Mutating a nanobody against a Ruegeria DUF6497 family protein

The target is a DUF6497 family protein from an unclassified Ruegeria: MFSALCSPGLAQSDAPLPVPSGQPVHLDDVLLDNNPGELWVRFRFIAPRIGGTVGRITYDVASKDMEHLCQILAVPYVAEHELQPARVVISLSDRPLEFGDVAPDATQFFEAYRLEQSRCIWEGL

The starting nanobody, numbered sequentially along its chain, is: QVQLVESGGGSVQPGESLRLSCQASGRDFSDFAVAWYRQAPGKQRELVARIMDTGITNYGDSAWGRFTISRDNTRNTVYLQMTSLNVEDTAVYYCNGLILSLGTDPSQGIYWGRGTQVTVSS

Predicted structure:
């Protein structure tokens, strides 16, 4: 069973969020996934400039933006909502996608983190 | 239980090609997002390429234009075709799998292979 939490001011806002690259990013949705027996909180963002070819934001540039978003948005969110996620997922998409949709021509980047003492630790470490 | 096994590494000369394979056992691979990461000595592990269960791909800057990731779900295998190799591509290449439960969103279950060495030298 999948649950979604919408929080006023953060999860439903389309206001731009500052990130290290300066690209436009806004929060699209926050989803809680606790069906497999542990909580994963998914923060889905729209970042139009990761798509296309000319002058696009590359994965390596965007990965620093995703780490930043985990630290400045996801950490306060889980603290405010008293969540204890096993994993936080930060995803960027170049266009809005419905949860669970397949869009073979969309660009999506994502990384997973665990939270330790209010710090986002990249899962690959 | 899921295991990821990399193969296809080895020693090649600059300009040559190499094909890496990552095969899953213990579970059907079709709902995985699968990635290749690499780690050169003294460097952080970095994304090389990722392929979603839907076929959507991402490439790291170092792989752009030279490497192609593909999947064959009937063989439970993901491939990394590397061309125009240079000495900076020398690294241990790791397969990483994330189980997706709904479309492109990652699910529970993060798996790493043990890595395969790629060495590019004259």
């Amino acid at each position: 069973m999948f649950s979604a939490l919408c929080s006023p001011g953060l999860a439903q806002s389309d206001a731009p969020l500052p990130v290290p690259s300066g690209q436009p990013v806004h929060l699209d949705d926050v989803l809680l996934d606790n069906n497999p027996g542990e909580l994963w909180v998914r923060f889905r963002f729209i970042a139009p400039r990761i798509g296309g070819t000319v002058g696009r934001i590359t994965y390596d540039v965007a990965s620093k933006d995703m780490e930043h978003l985990c630290q400045i948005l996801a950490v306060p969110y889980v603290a405010e909502h008293e969540l204890q996620p096993a994993r936080v997922v930060i995803s960027l998409s170049d266009r809005p996608l419905e949860f669970g949709d397949v869009a073979p021509d969309a660009t999506q980047f994502f990384e997973a983190y665990r939270l330790e003492q209010s710090r986002c630790i990249w899962e690959g470490l | 239980q899921v295991q990821l096994v990399e193969s296809g590494g080895g020693s090649v000369q600059p300009g040559e090609s190499l094909r890496l394979s990552c095969q899953a056992s213990g579970r059907d691979f079709s709902d995985f997002a699968v990635a290749w990461y690499r780690q050169a000595p003294g460097k952080q592990r970095e994304l090389v390429a990722r392929i979603m269960d839907t076929g959507i791909t991402n490439y790291g800057d170092s792989a752009w234009g030279r490497f192609t990731i593909s999947r064959d779900n009937t063989r439970n295998t993901v491939y990394l075709q590397m061309t125009s190799l240079n000495v900076e591509d020398t690294a241990v290449y790791y397969c990483n799998g994330l189980i997706l439960s709904l479309g492109t969103d990652p699910s529970q279950g993060i798996y790493w292979g043990r890595g395969t060495q790629v060495t590019v030298s004259s």

All structures and binding changes here come from computer prediction, not from the lab.

1. What happens when the starting design takes N58G, S101D and S107G together? The mutant is predicted to bind far more weakly, and the model cannot place it reliably. Neither serine had a steady contact, but Asn58 in CDR2 hydrogen-bonded to the backbone of target Gln108 and lay against target Phe109. Losing that side chain is a plausible cause, though the mutations are not tested separately.

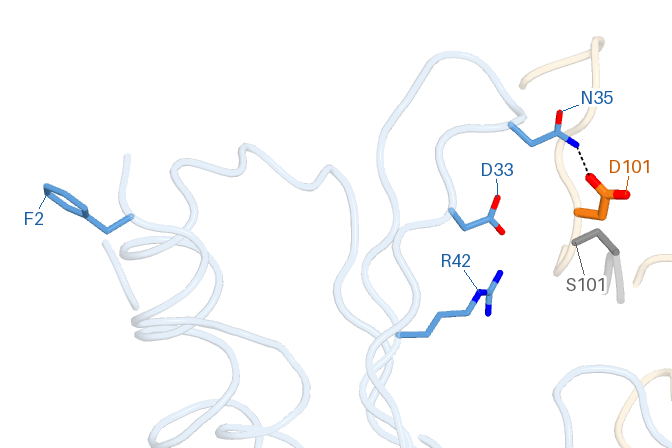
S101D near target Asp33, Asn35 and Arg42, with the old side chain gray, the new one orange and target residues blue. Throughout, dashed lines are the polar contacts of just the one model drawn; only those that persist from model to model count as bonds in the text.

2. How do L102Y and Q108V fare in CDR3? The modelled interaction gets weaker, and the binder's position becomes uncertain. Leu102 rested on target Phe99, and the binder's Gln108 on target Trp40. A bulkier tyrosine or a shorter, branched valine may fit these aromatic neighbours poorly.

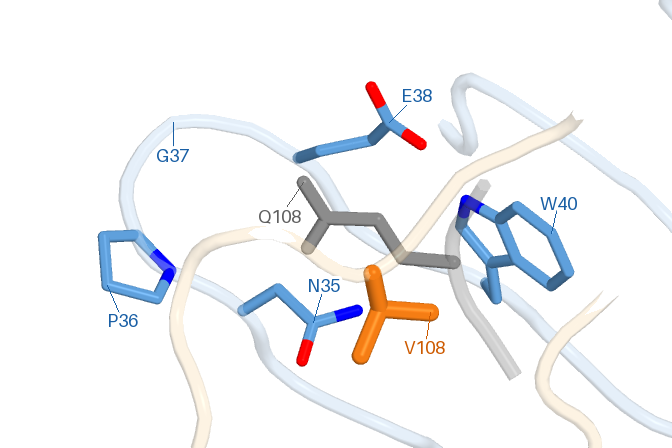
Q108V near target Pro36, Glu38 and Trp40.

3. What about D105P and S107I in the same loop? This mutant comes out behind in the prediction, with no dependable placement. Neither original residue touched the target consistently, so contacts do not explain the result. Proline and isoleucine may restrict the loop's shape.

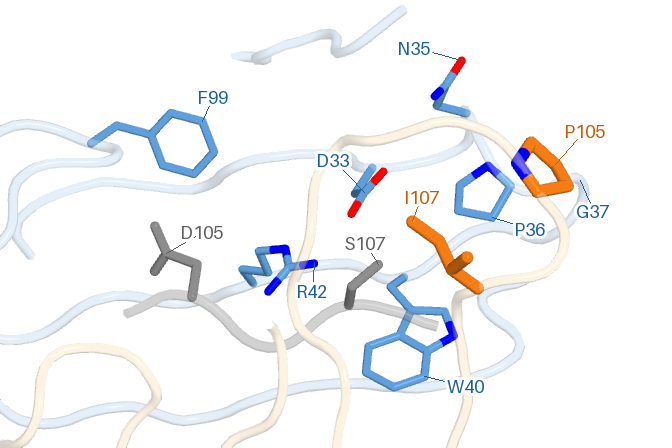
D105P and S107I overlaid on the earlier pose, near target Asn35, Pro36 and Trp40.

4. Does G109R with I110V change the picture? The mutant is expected to be a much weaker binder, and its pose is unresolved. Gly109 grazed target Trp40, while Ile110 lay against target Trp40 and Glu123. Arginine may crowd this spot, or valine may cover it less fully.

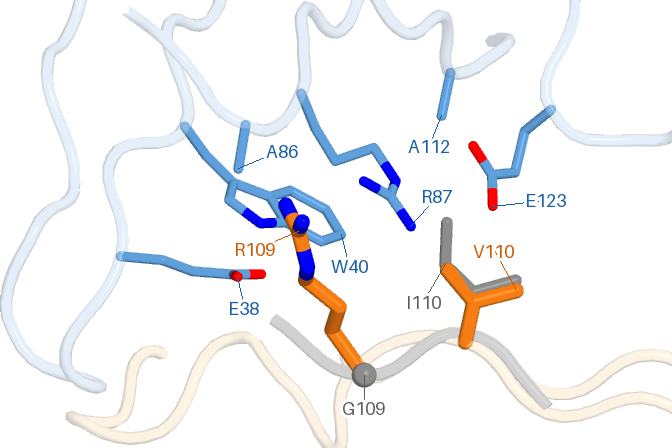
G109R and I110V overlaid on the earlier pose, near target Trp40, Arg87 and Glu123.

5. What does Q108E do alone? It is predicted to bind more tightly and becomes the baseline. The binder's glutamine leaned on target Trp40, whereas the similarly sized but negative glutamate has no steady partner. The contacts offer no explanation for the gain.

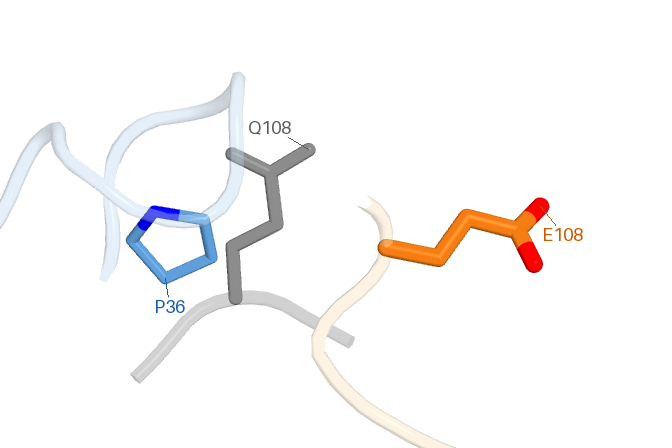
Q108E near target Pro36, with the old binder overlaid on the new pose.

6. Next, what follows from A33W in CDR1 and M52H in CDR2? The modelled interaction gets far weaker, with no trustworthy pose. Ala33 and Met52 both met target Phe110, and Met52 also reached target Gln108. Tryptophan may be too large here, and histidine is more polar and less pliable than methionine.

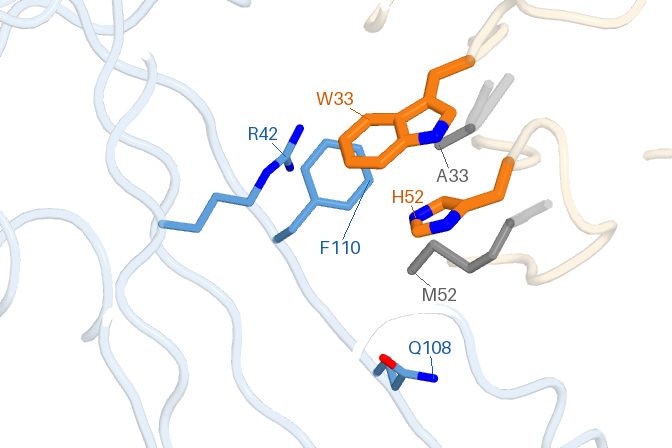
A33W and M52H near target Gln108 and Phe110.

7. How does the baseline respond to G55L in CDR2 and P106V in CDR3? The mutant comes out ahead in the prediction, and both mutations are kept. Pro106 only brushed target Asn35 and Pro36, while Val106 settles against that proline. This nonpolar contact may help. Position 55 has no steady contact before or after, but its contribution cannot be excluded.

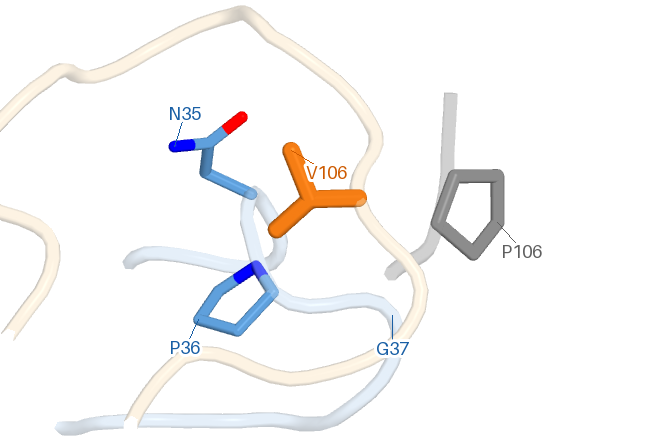
P106V near target Asn35, Pro36 and Gly37.

8. Where do N58D and V106A lead? The mutant is predicted to bind much more weakly and cannot be placed with confidence. Asn58 sat against target Tyr59 and Phe109 and hydrogen-bonded to the backbone of target Gln108. Aspartate keeps the shape but adds charge and lacks the amide's hydrogen-bond donor. Alanine, meanwhile, offers target Pro36 less surface than valine. Either could matter.

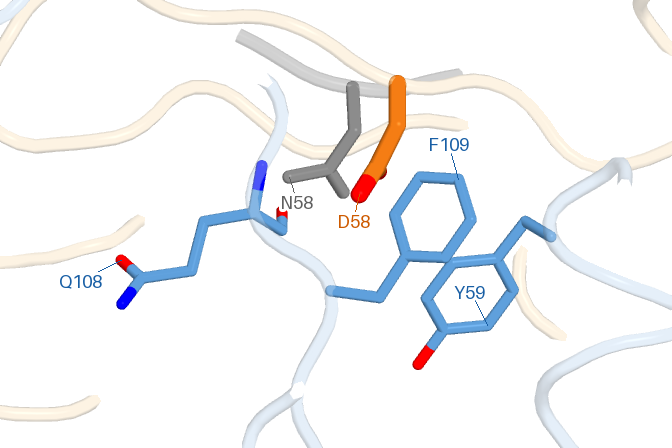
N58D near target Tyr59, Gln108 and Phe109.

9. What is the effect of L98E, L102T and V106I in CDR3? The mutant falls far behind in the prediction. Leu98 lay against target Trp40 and Phe110, but glutamate only skims target Phe110 and Ala112, suggesting that charge suits this hydrophobic patch poorly. Thr102 keeps target Phe99 but loses target Asp33, and Ile106 leaves target Pro36. The binder's Thr54, Ile56 and Ile99 also lose contacts.

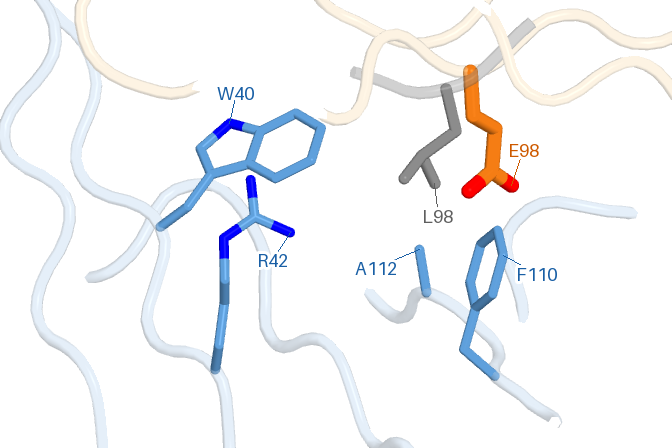
L98E near target Trp40, Phe110 and Ala112.

10. And L98D paired with G109V? This mutant is expected to be a far weaker binder. Asp98 trades leucine's aromatic neighbours for a salt bridge with target Arg87, Val109 meets target Trp40, and Leu100 gains a backbone hydrogen bond to target Arg42. However, binder Tyr37, Arg45 and Ile99 lose their respective contacts with target Glu111, Trp122 and Trp40. A salt bridge seems a poor substitute for this packing.

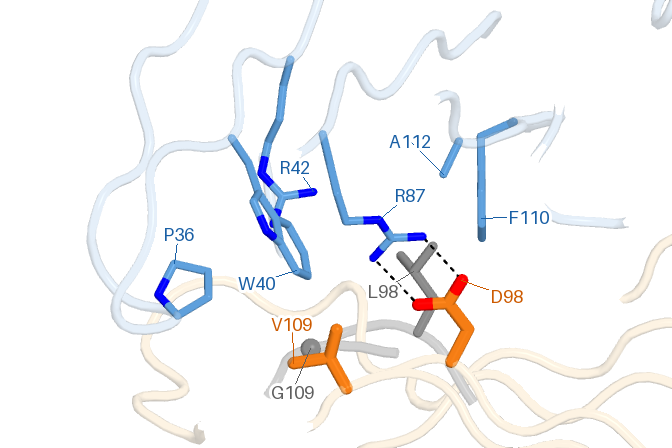
L98D and G109V near target Trp40, Arg87 and Phe110.

11. What does I56K alone do in CDR2? The modelled interaction gets much weaker, and no reliable pose emerges. Ile56 nestled against target Ala103, Ala106 and Gln108. This single mutation is responsible for the drop, probably because a long, charged lysine cannot replace compact hydrophobic packing.

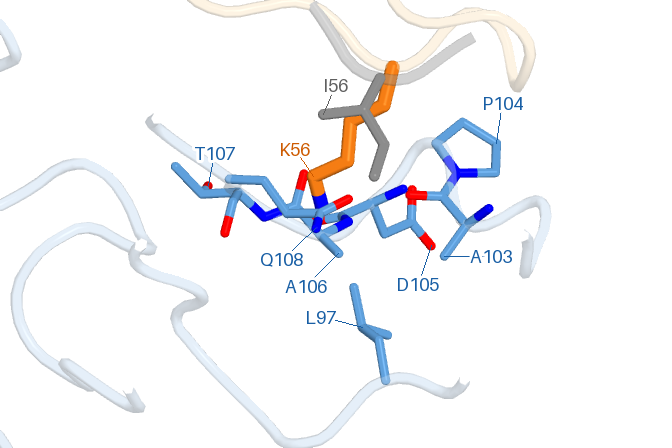
I56K overlaid on the earlier pose, near target Ala103, Ala106 and Gln108.

12. How do L98F, L100T and S101A work out in CDR3? The mutant is expected to be a stronger binder and becomes the baseline. Phe98 keeps target Trp40 and Phe110 and adds target Val89 and Ala112. Thr100 retains leucine's contact with target Phe110, Ala101 remains peripheral, and Ile56 loses target Ala103. The ring plausibly fills the patch better, consistent with the acidic substitutions at 98, though it is not tested alone.

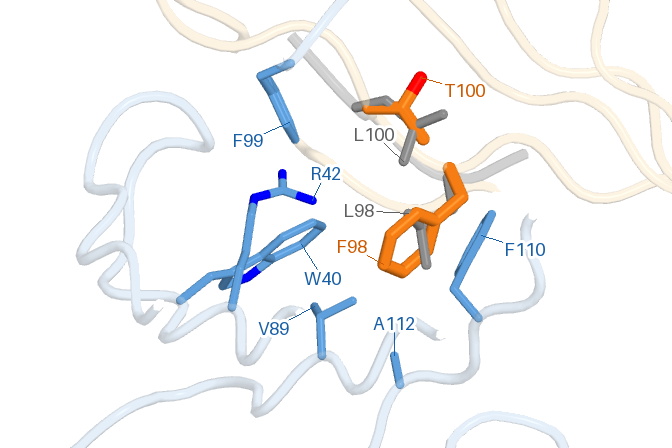
L98F and L100T near target Trp40, Val89, Phe110 and Ala112.

13. What comes of V106T with E108D? Predicted binding is about the same, so the baseline stays. Val106 touched target Pro36 and shared a backbone hydrogen bond with target Asn35. Thr106 instead bonds to the backbone of target Glu38 and touches target Trp40. Asp108 gives up a faint contact with target Pro36, and Ile99 loses its backbone bond to target Arg42. Gains and losses may cancel.

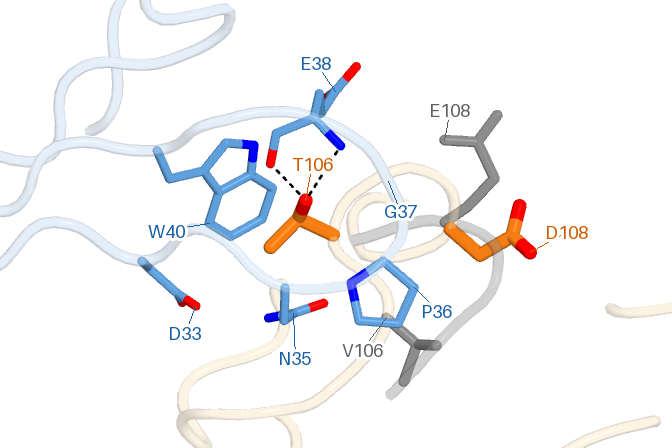
V106T and E108D near target Pro36, Glu38 and Trp40, with the old binder overlaid on the new pose.

14. How does T104P affect the design? It is predicted to bind more weakly. Thr104 only grazed target Asn35, and proline has no steady contact. The wider change is nearby: Ile99 loses target Trp40 and Arg42, and Thr100 loses target Phe110. Proline's constrained backbone may reshape CDR3.

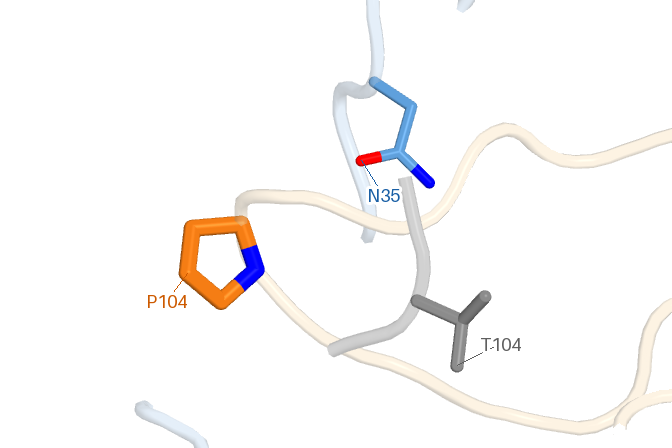
T104P near target Asn35, with the old binder overlaid on the new pose.

15. What about I99P together with A101R? The modelled interaction gets stronger, and both mutations are kept. Pro99 gives up target Pro36 but preserves isoleucine's contact with target Trp40 and backbone bond to target Arg42. Arg101 reaches target Gly100, where alanine merely brushed target Phe99. Gly103 gains backbone hydrogen bonds to target Asp33 and Asn35, and Ile56 regains target Ala103, while Val106 loses its packing against target Pro36. Proline here may steady a favorable loop shape, though arginine could contribute too.

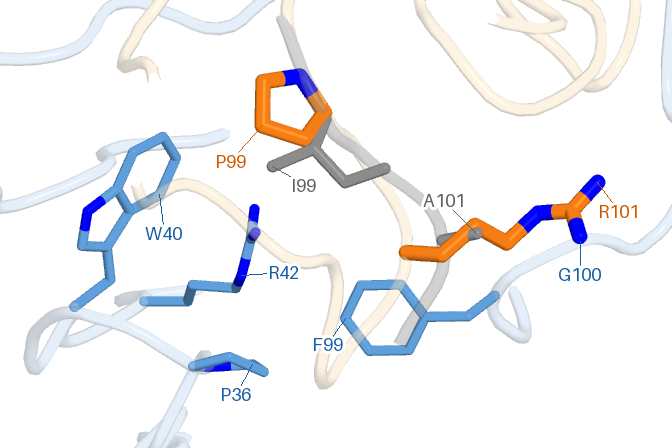
I99P and A101R near target Trp40, Arg42 and Gly100.

This last mutant is the best overall and is predicted to bind far more tightly than the start, with a confidently modelled interface. It carries G55L, L98F, I99P, L100T, S101R, P106V and Q108E: QVQLVESGGGSVQPGESLRLSCQASGRDFSDFAVAWYRQAPGKQRELVARIMDTLITNYGDSAWGRFTISRDNTRNTVYLQMTSLNVEDTAVYYCNGFPTRLGTDVSEGIYWGRGTQVTVSS

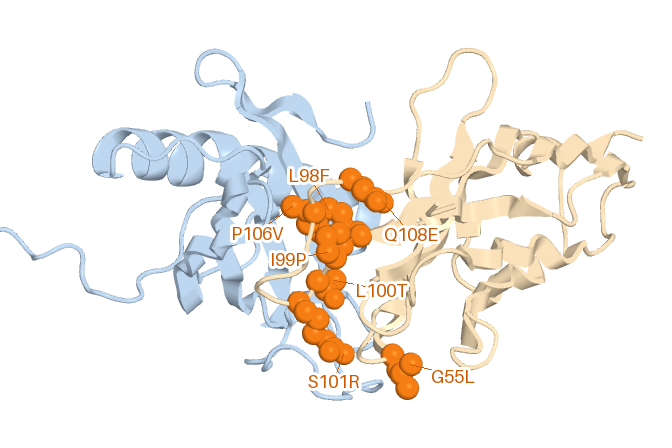
The final complex, with the target pale blue, the binder pale orange and mutated side chains as orange spheres.

The predictions favor covering the target's Trp40 and Phe110 with largely nonpolar side chains: an aromatic at binder position 98, supported by small Ala33, flexible Met52, Pro99 and Ile110. In CDR2, they favor hydrophobic Ile56 and a neutral amide at 58, while Arg50, never mutated, forms a salt bridge with target Glu111. Framework Tyr37 and Arg45 rest on target Trp122. CDR3 adds Leu102 against target Phe99, a compact branched residue at 106, glutamate rather than glutamine at 108, and backbone hydrogen bonds to target Asp33, Asn35, Pro36 and Arg42.

The clearest things to avoid are lysine at 56 and proline at 104. Acids at 58 or 98, bulk at 33 or 109, and replacing Leu102 also look unfavorable, although each is tested only alongside other mutations.